# Mutations at a nanobody interface with phytase

The target is a phytase from Alphaproteobacteria: VATASGRIVRTMKLNTQSEGCVVDPRTARLYAAEEDVGIWRFDARASGSTTAVKLAGVDGKRLVADVEGLAIAAEGAGSGGWLVASSQGDNAYSVYRLADERFAGRFRIAEGRLGSTQETDGIAAMTGDFGPAFPQGLMVAQDGENSPAQNFKLVGWGKIKAALKLR

Starting nanobody, numbered sequentially along the chain: QVQLQESGGGVVGPGGSLRLACAFSGRTDSIIIMAWFRQTPGEERDFVAAILWSNGGTSYGDFVEGRFTITRDNAKNTVNLQMNFLKPEDTADYYCAAFTQDQGGRSPAYWGQGTQVTVSS

Co-folded model of the target and the binder:
Amino acid sequence: VATASGRIVRTMKLNTQSEGCVVDPRTARLYAAEEDVGIWRFDARASGSTTAVKLAGVDGKRLVADVEGLAIAAEGAGSGGWLVASSQGDNAYSVYRLADERFAGRFRIAEGRLGSTQETDGIAAMTGDFGPAFPQGLMVAQDGENSPAQNFKLVGWGKIKAALKLR
Amino acid sequence: QVQLQESGGGVVGPGGSLRLACAFSGRTDSIIIMAWFRQTPGEERDFVAAILWSNGGTSYGDFVEGRFTITRDNAKNTVNLQMNFLKPEDTADYYCAAFTQDQGGRSPAYWGQGTQVTVSS
């Protein structure tokens, strides 16, 4: 009888509370948000180092605590694309270029008929052609303060790229 | 790969109701969002409604104005769109879509064949 089980093969530690994490399988990099500190990168492989590398810090400007969800908008099969972080403290999203981990811009999801996003805990990004409304992909942002009607927003990733002039 | 089949389209008078269903199968563990779009001849597909598979959260296009409700039935692998108070402007082909993310980080979209909704007096 075949039995499937899981076991911990590696433990990586941060000093304070962590929230979102995401893996880029193309580069075997794991990114983790530490709410009051910033964004860390680890080797995602089971045999990799447990050493954390700080990608970005909470500075009250580019990244405002708490840092919550993380998402990867991958571009191509290599290391291209973007890391998006929820900057929950000021209801914004910070974008870093994956190839060099440099800050690339910030945006907010503007108020529409159903309001803007607030207190985003979770985000996801999916690049690709999702029809004319989302020809370069989409971003999903949880709206933590949405009380009765909707609890997430869909935003065109192409619109985000254009607004931030991401190459 | 995800396979999608819409049903429930038809002809109805203004103010009427229709319930669309989308049955899906295949690699359903990769689904992040199930959605409905619509398209009129000569125009691009418009976003109608979406449901986030992880927690059932929903989102709607502005033109819906509270008239449509997207729901899911995990046991039957279906997503439904209840459409009430239909207007002639709602006449379109309605498409079910599955937005997925694979383990390689790619996010392919899968589309059904569509079901026609016609609202006429």

All structures here are computed, and every outcome is a prediction drawn from a modelled interface rather than a measurement.

## The three CDR loops

Round 1 changes I to L at position 33 in CDR1, T to G at position 58 in CDR2 and P to H at position 108 in CDR3. The variant ranks far higher than the start, which has no reliable pose, and becomes the current lead. Binder L33 rests against target L138, binder G58 hydrogen bonds backbone to backbone with target N151, and binder H108 grazes target F130. This round cannot divide the credit among them.

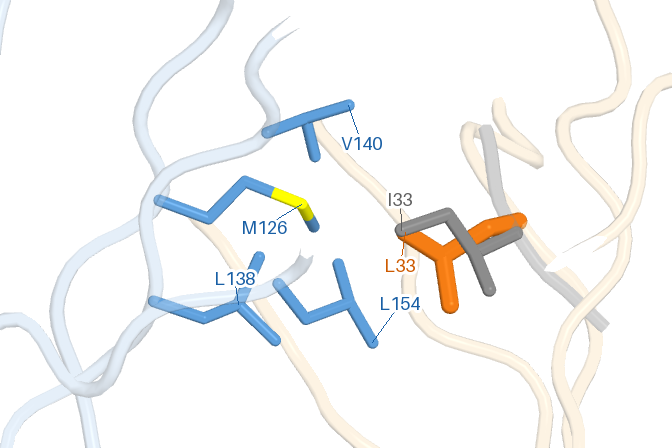
I to L at position 33 near target M126, L138, V140 and L154, with the old side chain gray, the new one orange and target residues blue. Here and below, any dashes link polar atoms that lie close in one sampled model; a bond that most other predictions lack is treated as absent in the text.

Round 2 changes L to F at position 33, and the predicted effect is strongly negative. Leucine contacts target L138, while phenylalanine also reaches target V140 and L154. The ring may be too bulky for this hydrophobic patch, despite touching more of it.

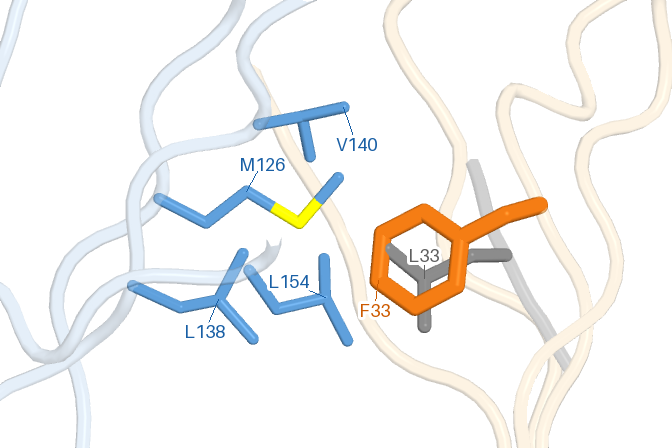
L to F at position 33, with target M126, L138, V140 and L154.

## CDR2 and the base of CDR3

Round 3, I to V at position 51, leaves the ranking essentially unchanged. Either side chain only brushes target F152, so losing a methyl group probably matters little. Binder G58 gains a backbone hydrogen bond to target N151, but the mutation is not carried forward.

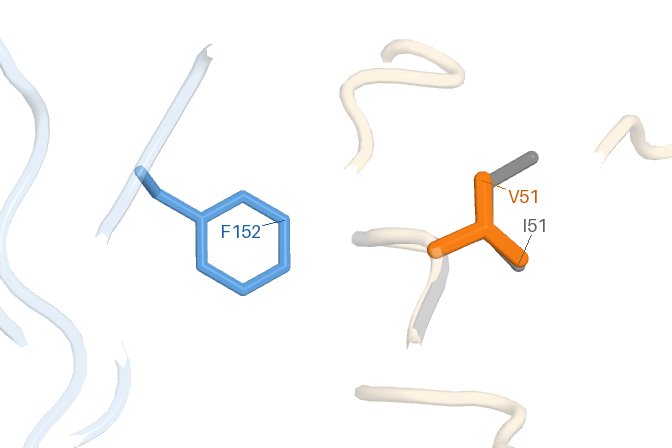
I to V at position 51, with target F152.

Round 4 combines G to Q at position 57, F to V at position 99 and T to F at position 100. It ranks far lower and cannot be placed reliably on the target. In the current lead, F99 lies against target M126, F130 and L138, whereas binder G57 only skims target N151 and F152, and binder T100 target M126. Losing the aromatic ring is a plausible cause, though it is not isolated.

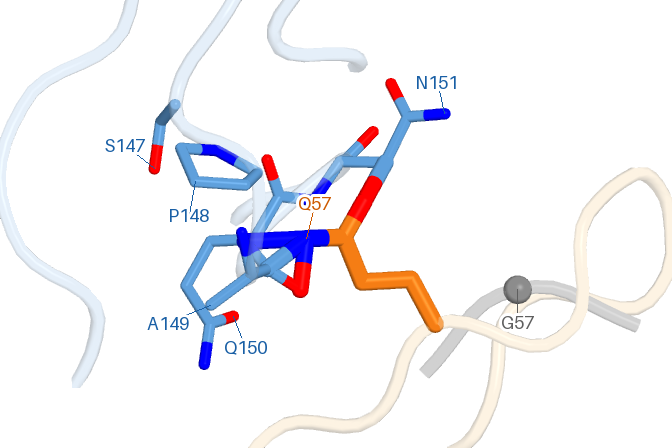
G to Q at position 57, with target S147 through N151.

Round 5 changes L to I at position 52, G to S at position 58 and F to I at position 99. The modelled interaction gets much weaker, with no dependable pose. The mutations affect binder L52's packing against target V140 and F152, binder G58's backbone pairing and binder F99's hydrophobic contacts. Both isoleucines are still nonpolar, so shape may matter, but the serine could also be responsible.

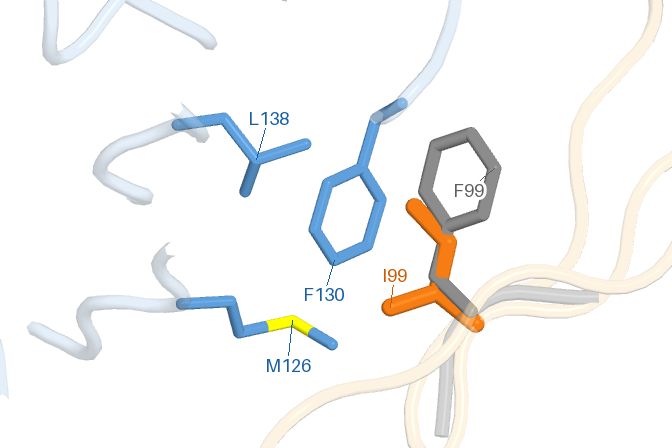
F to I at position 99, with the variant laid onto the earlier design's pose beside target M126, F130 and L138.

Round 6 changes N to R at position 55 and ranks higher, becoming the current lead. Asparagine hardly reaches target N151, while arginine lies against target Q142, which may suit its length and polar tip. Elsewhere, binder E65 gains contact with target R113, and binder W111 with target G131.

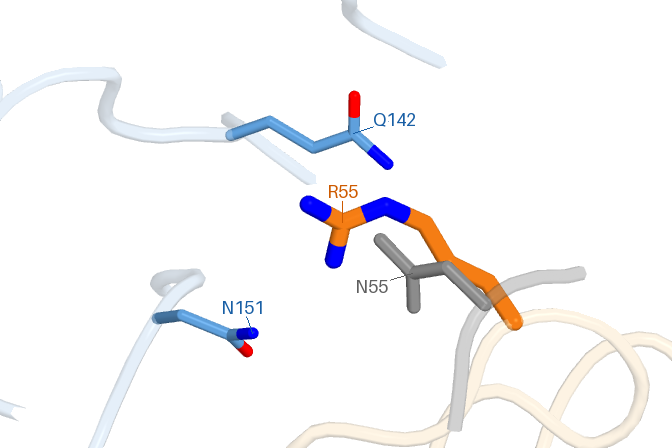
N to R at position 55, with target Q142 and N151.

In round 7, L to F at position 52 has a negative predicted effect. Both residues contact target V140 and F152, so the contacts alone do not explain the decline.

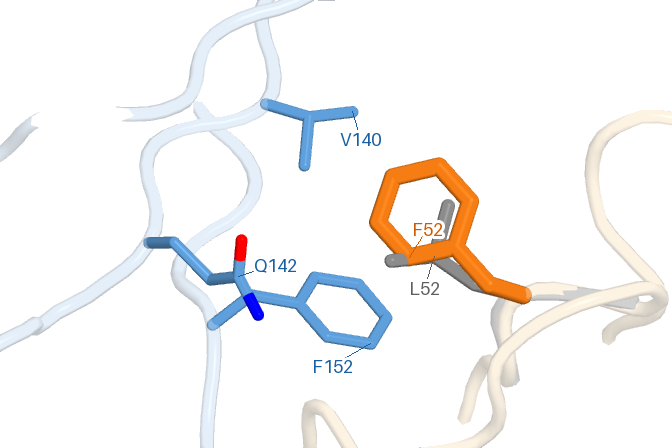
L to F at position 52, with target V140, Q142 and F152.

Round 8 changes F to Y at position 99 and ranks far lower. The ring still meets target M126, F130 and L138, while binder L33 gains target L154 and binder W111 loses target G131. The added hydroxyl is probably costly to bury among nonpolar side chains.

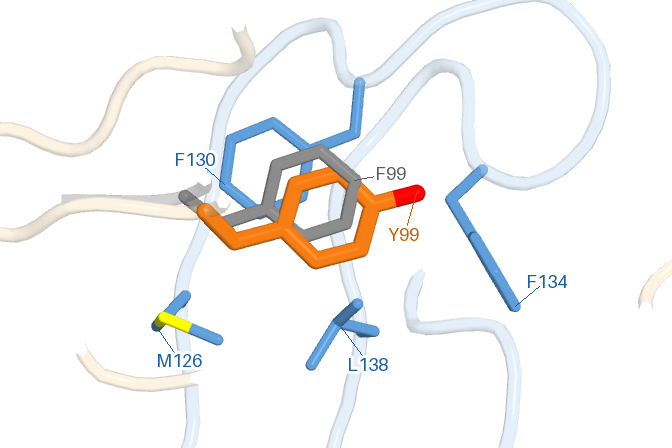
F to Y at position 99, with target M126, F130, F134 and L138.

With S to Y at position 59 in round 9, the modelled interaction becomes much weaker. Serine sits against target F152 and L154, and the tyrosine variant has no credible pose. There may be too little room for a ring beside this strand.

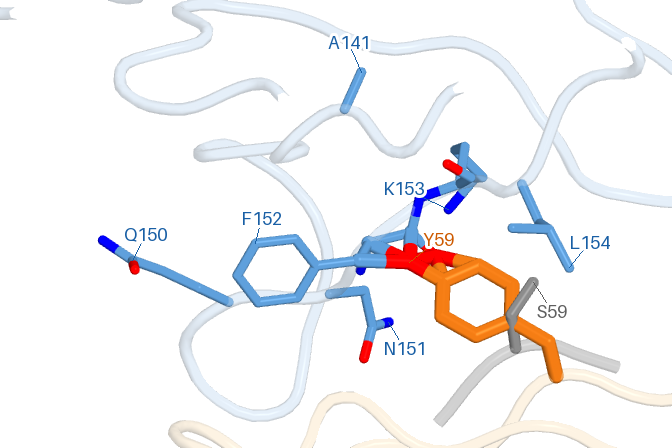
S to Y at position 59, with target A141 and Q150 through L154.

Round 10, R to L at position 55, ranks lower. The contact with target Q142 disappears, and leucine finds no consistent partner. Like asparagine, it may lack the reach of arginine.

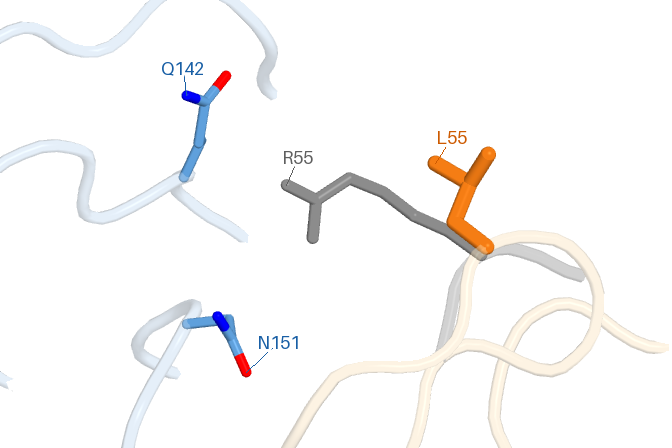
R to L at position 55, with target Q142 and N151.

## CDR2 and the C-terminal half of CDR3

Round 11 brings together L to E at position 52, S to V at position 59 and A to R at position 109. The predicted effect is strongly negative, and no reliable pose remains. Binder L52 had contacted target V140 and F152, binder S59 target F152 and L154, and binder A109 target F130. Charges likely suit these nonpolar surfaces poorly, although no single mutation can be blamed.

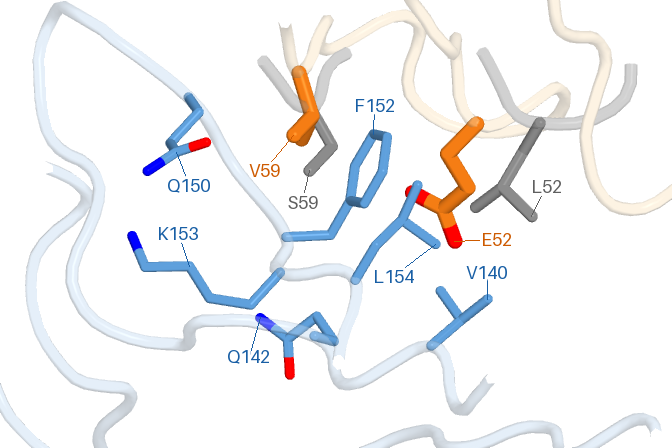
S to V at position 59 and L to E at position 52, with target V140, Q142, F152 and L154.

Round 12 changes G to L at position 105, and the modelled interaction gets stronger, making this the current lead. Glycine only grazes target P25, whereas leucine settles against target P25, I72 and A74, apparently covering an unused hydrophobic patch. Binder S107 also gains a hydrogen bond to the backbone of target T127, while binder E65 loses target R113.

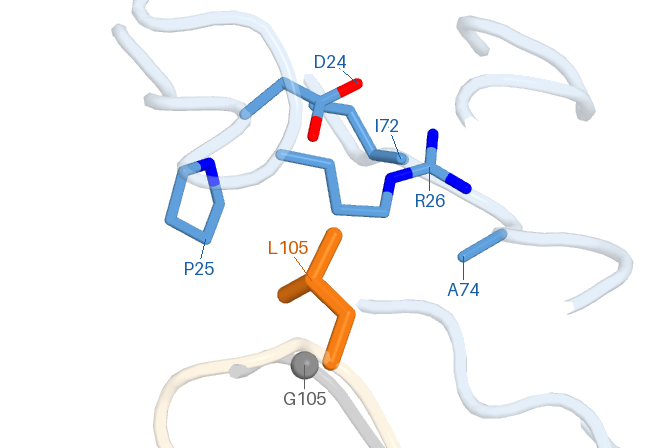
G to L at position 105, with target D24, P25, R26, I72 and A74.

Round 13 changes G to V at position 57, G to T at position 58 and A to L at position 109, and ranks far lower. Binder V57 presses against target F152, where glycine had skimmed target Q150 and F152. The backbone partner of binder position 58, which is target F152 in the current lead, switches to target N151. Binder L109 keeps the contact with target F130.

Elsewhere, binder A50 gains target F152, binder F99 regains target M126, and binder Y60 forms a backbone hydrogen bond to target Q150. However, binder L33 loses target L138, and binder E44 and R45 lose target P132, suggesting a shift into a less favorable position.

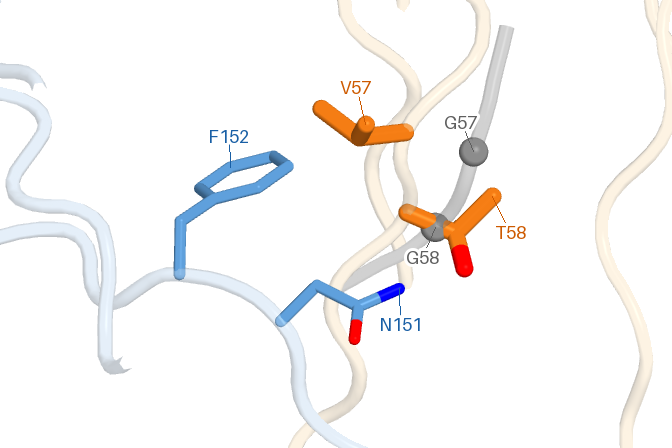
G to T at position 58 and G to V at position 57, with the old binder laid onto the new pose beside target N151 and F152.

## The CDR2 glycines and neighboring loops

In round 14, G to H at position 57 weakens the modelled interaction. Histidine lies against target N151 and F152, replacing glancing contacts with target Q150 and F152. The closer packing does not explain the loss, but the loop may need glycine's backbone freedom.

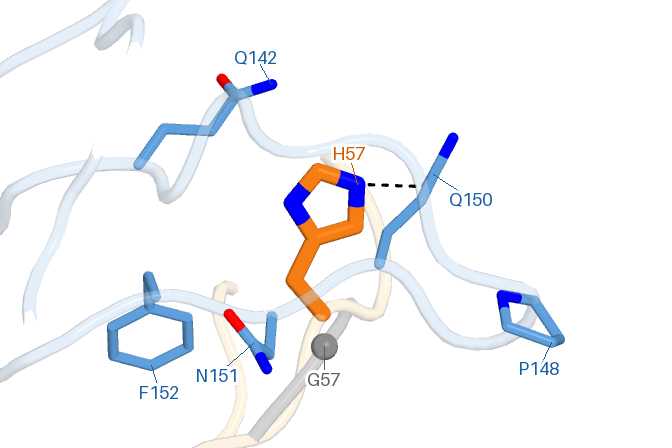
G to H at position 57, with target Q142, P148, Q150, N151 and F152.

Round 15 changes G to T at position 58 alone, and the predicted effect is negative. Threonine trades backbone pairing with target F152 for pairing and further hydrogen bonding with target N151. Binder L33 moves from target L138 to M126 and L154, binder A50 gains target F152, and binder E44 and R45 again lose target P132. Glycine seems to permit a better overall fit, and this reversion suggests that it contributes to the gain in round 1.

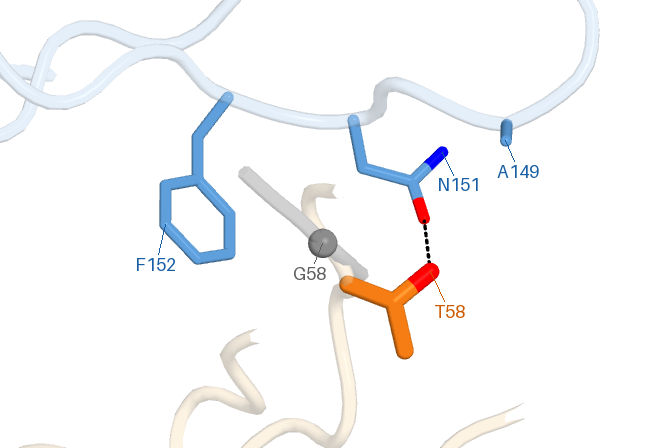
G to T at position 58, with target A149, N151 and F152.

Round 16 changes L to I at position 33, G to K at position 56 and S to R at position 107. The variant ranks far lower and has no trustworthy pose. In the current lead, L33 contacts target L138 and F152, and binder G56 brushes target F152. Binder S107 hydrogen bonds to the backbone of target T127 and rests on target F130. Altered branching or bulky charged side chains could disrupt these sites, but their effects cannot be separated.

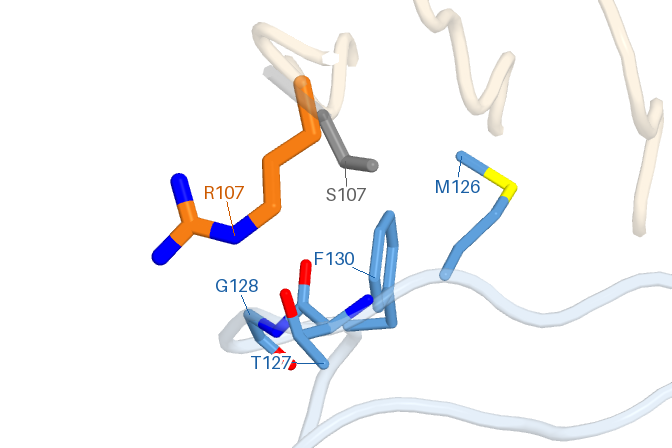
S to R at position 107, with target M126, T127, G128 and F130.

## The whole interface

The best design is that of round 12, which ranks far above the start and carries L33, R55, G58, L105 and H108: QVQLQESGGGVVGPGGSLRLACAFSGRTDSIILMAWFRQTPGEERDFVAAILWSRGGGSYGDFVEGRFTITRDNAKNTVNLQMNFLKPEDTADYYCAAFTQDQGLRSHAYWGQGTQVTVSS

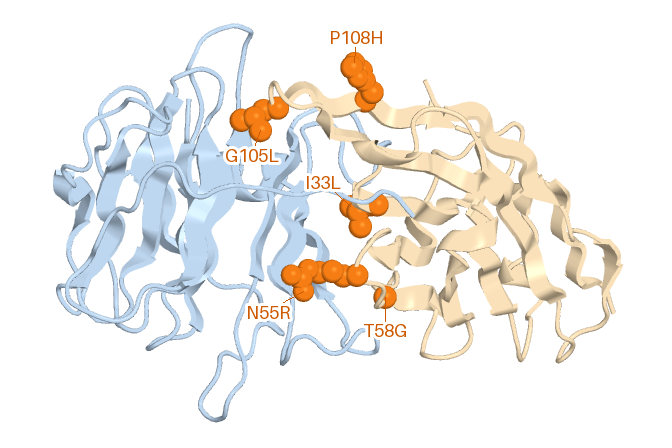
The final complex, with the target pale blue, the binder pale orange and side chains that differ from the start as orange spheres.

The predictions favor a closely fitted, mostly hydrophobic binder surface. Leucine suits position 33 against target L138 and F152, position 52 against target V140 and F152, and position 105 against target P25, I72 and A74. Phenylalanine suits position 99 against target F130 and L138. Binder framework residues F37, E44, R45, F47 and W111 cover the target loop containing G131, P132 and F134, though no round mutates them.

Along the target's F152 strand, the predictions favor small binder residues: glycine at 57 and 58 and serine at 59, the latter two hydrogen bonding to the target backbone. Arginine is preferred at 55, where it reaches target Q142 when introduced. Binder S107 and A109 sit against target F130, although alternatives are tested only in combination.

The predictions argue against aromatic rings at binder positions 33, 52, 57 and 59, threonine at 58 and a hydroxyl on the ring at 99. Less certainly, they disfavor charges facing the nonpolar patches. Added contacts alone are a poor guide, since several variants touch new target residues and still rank lower.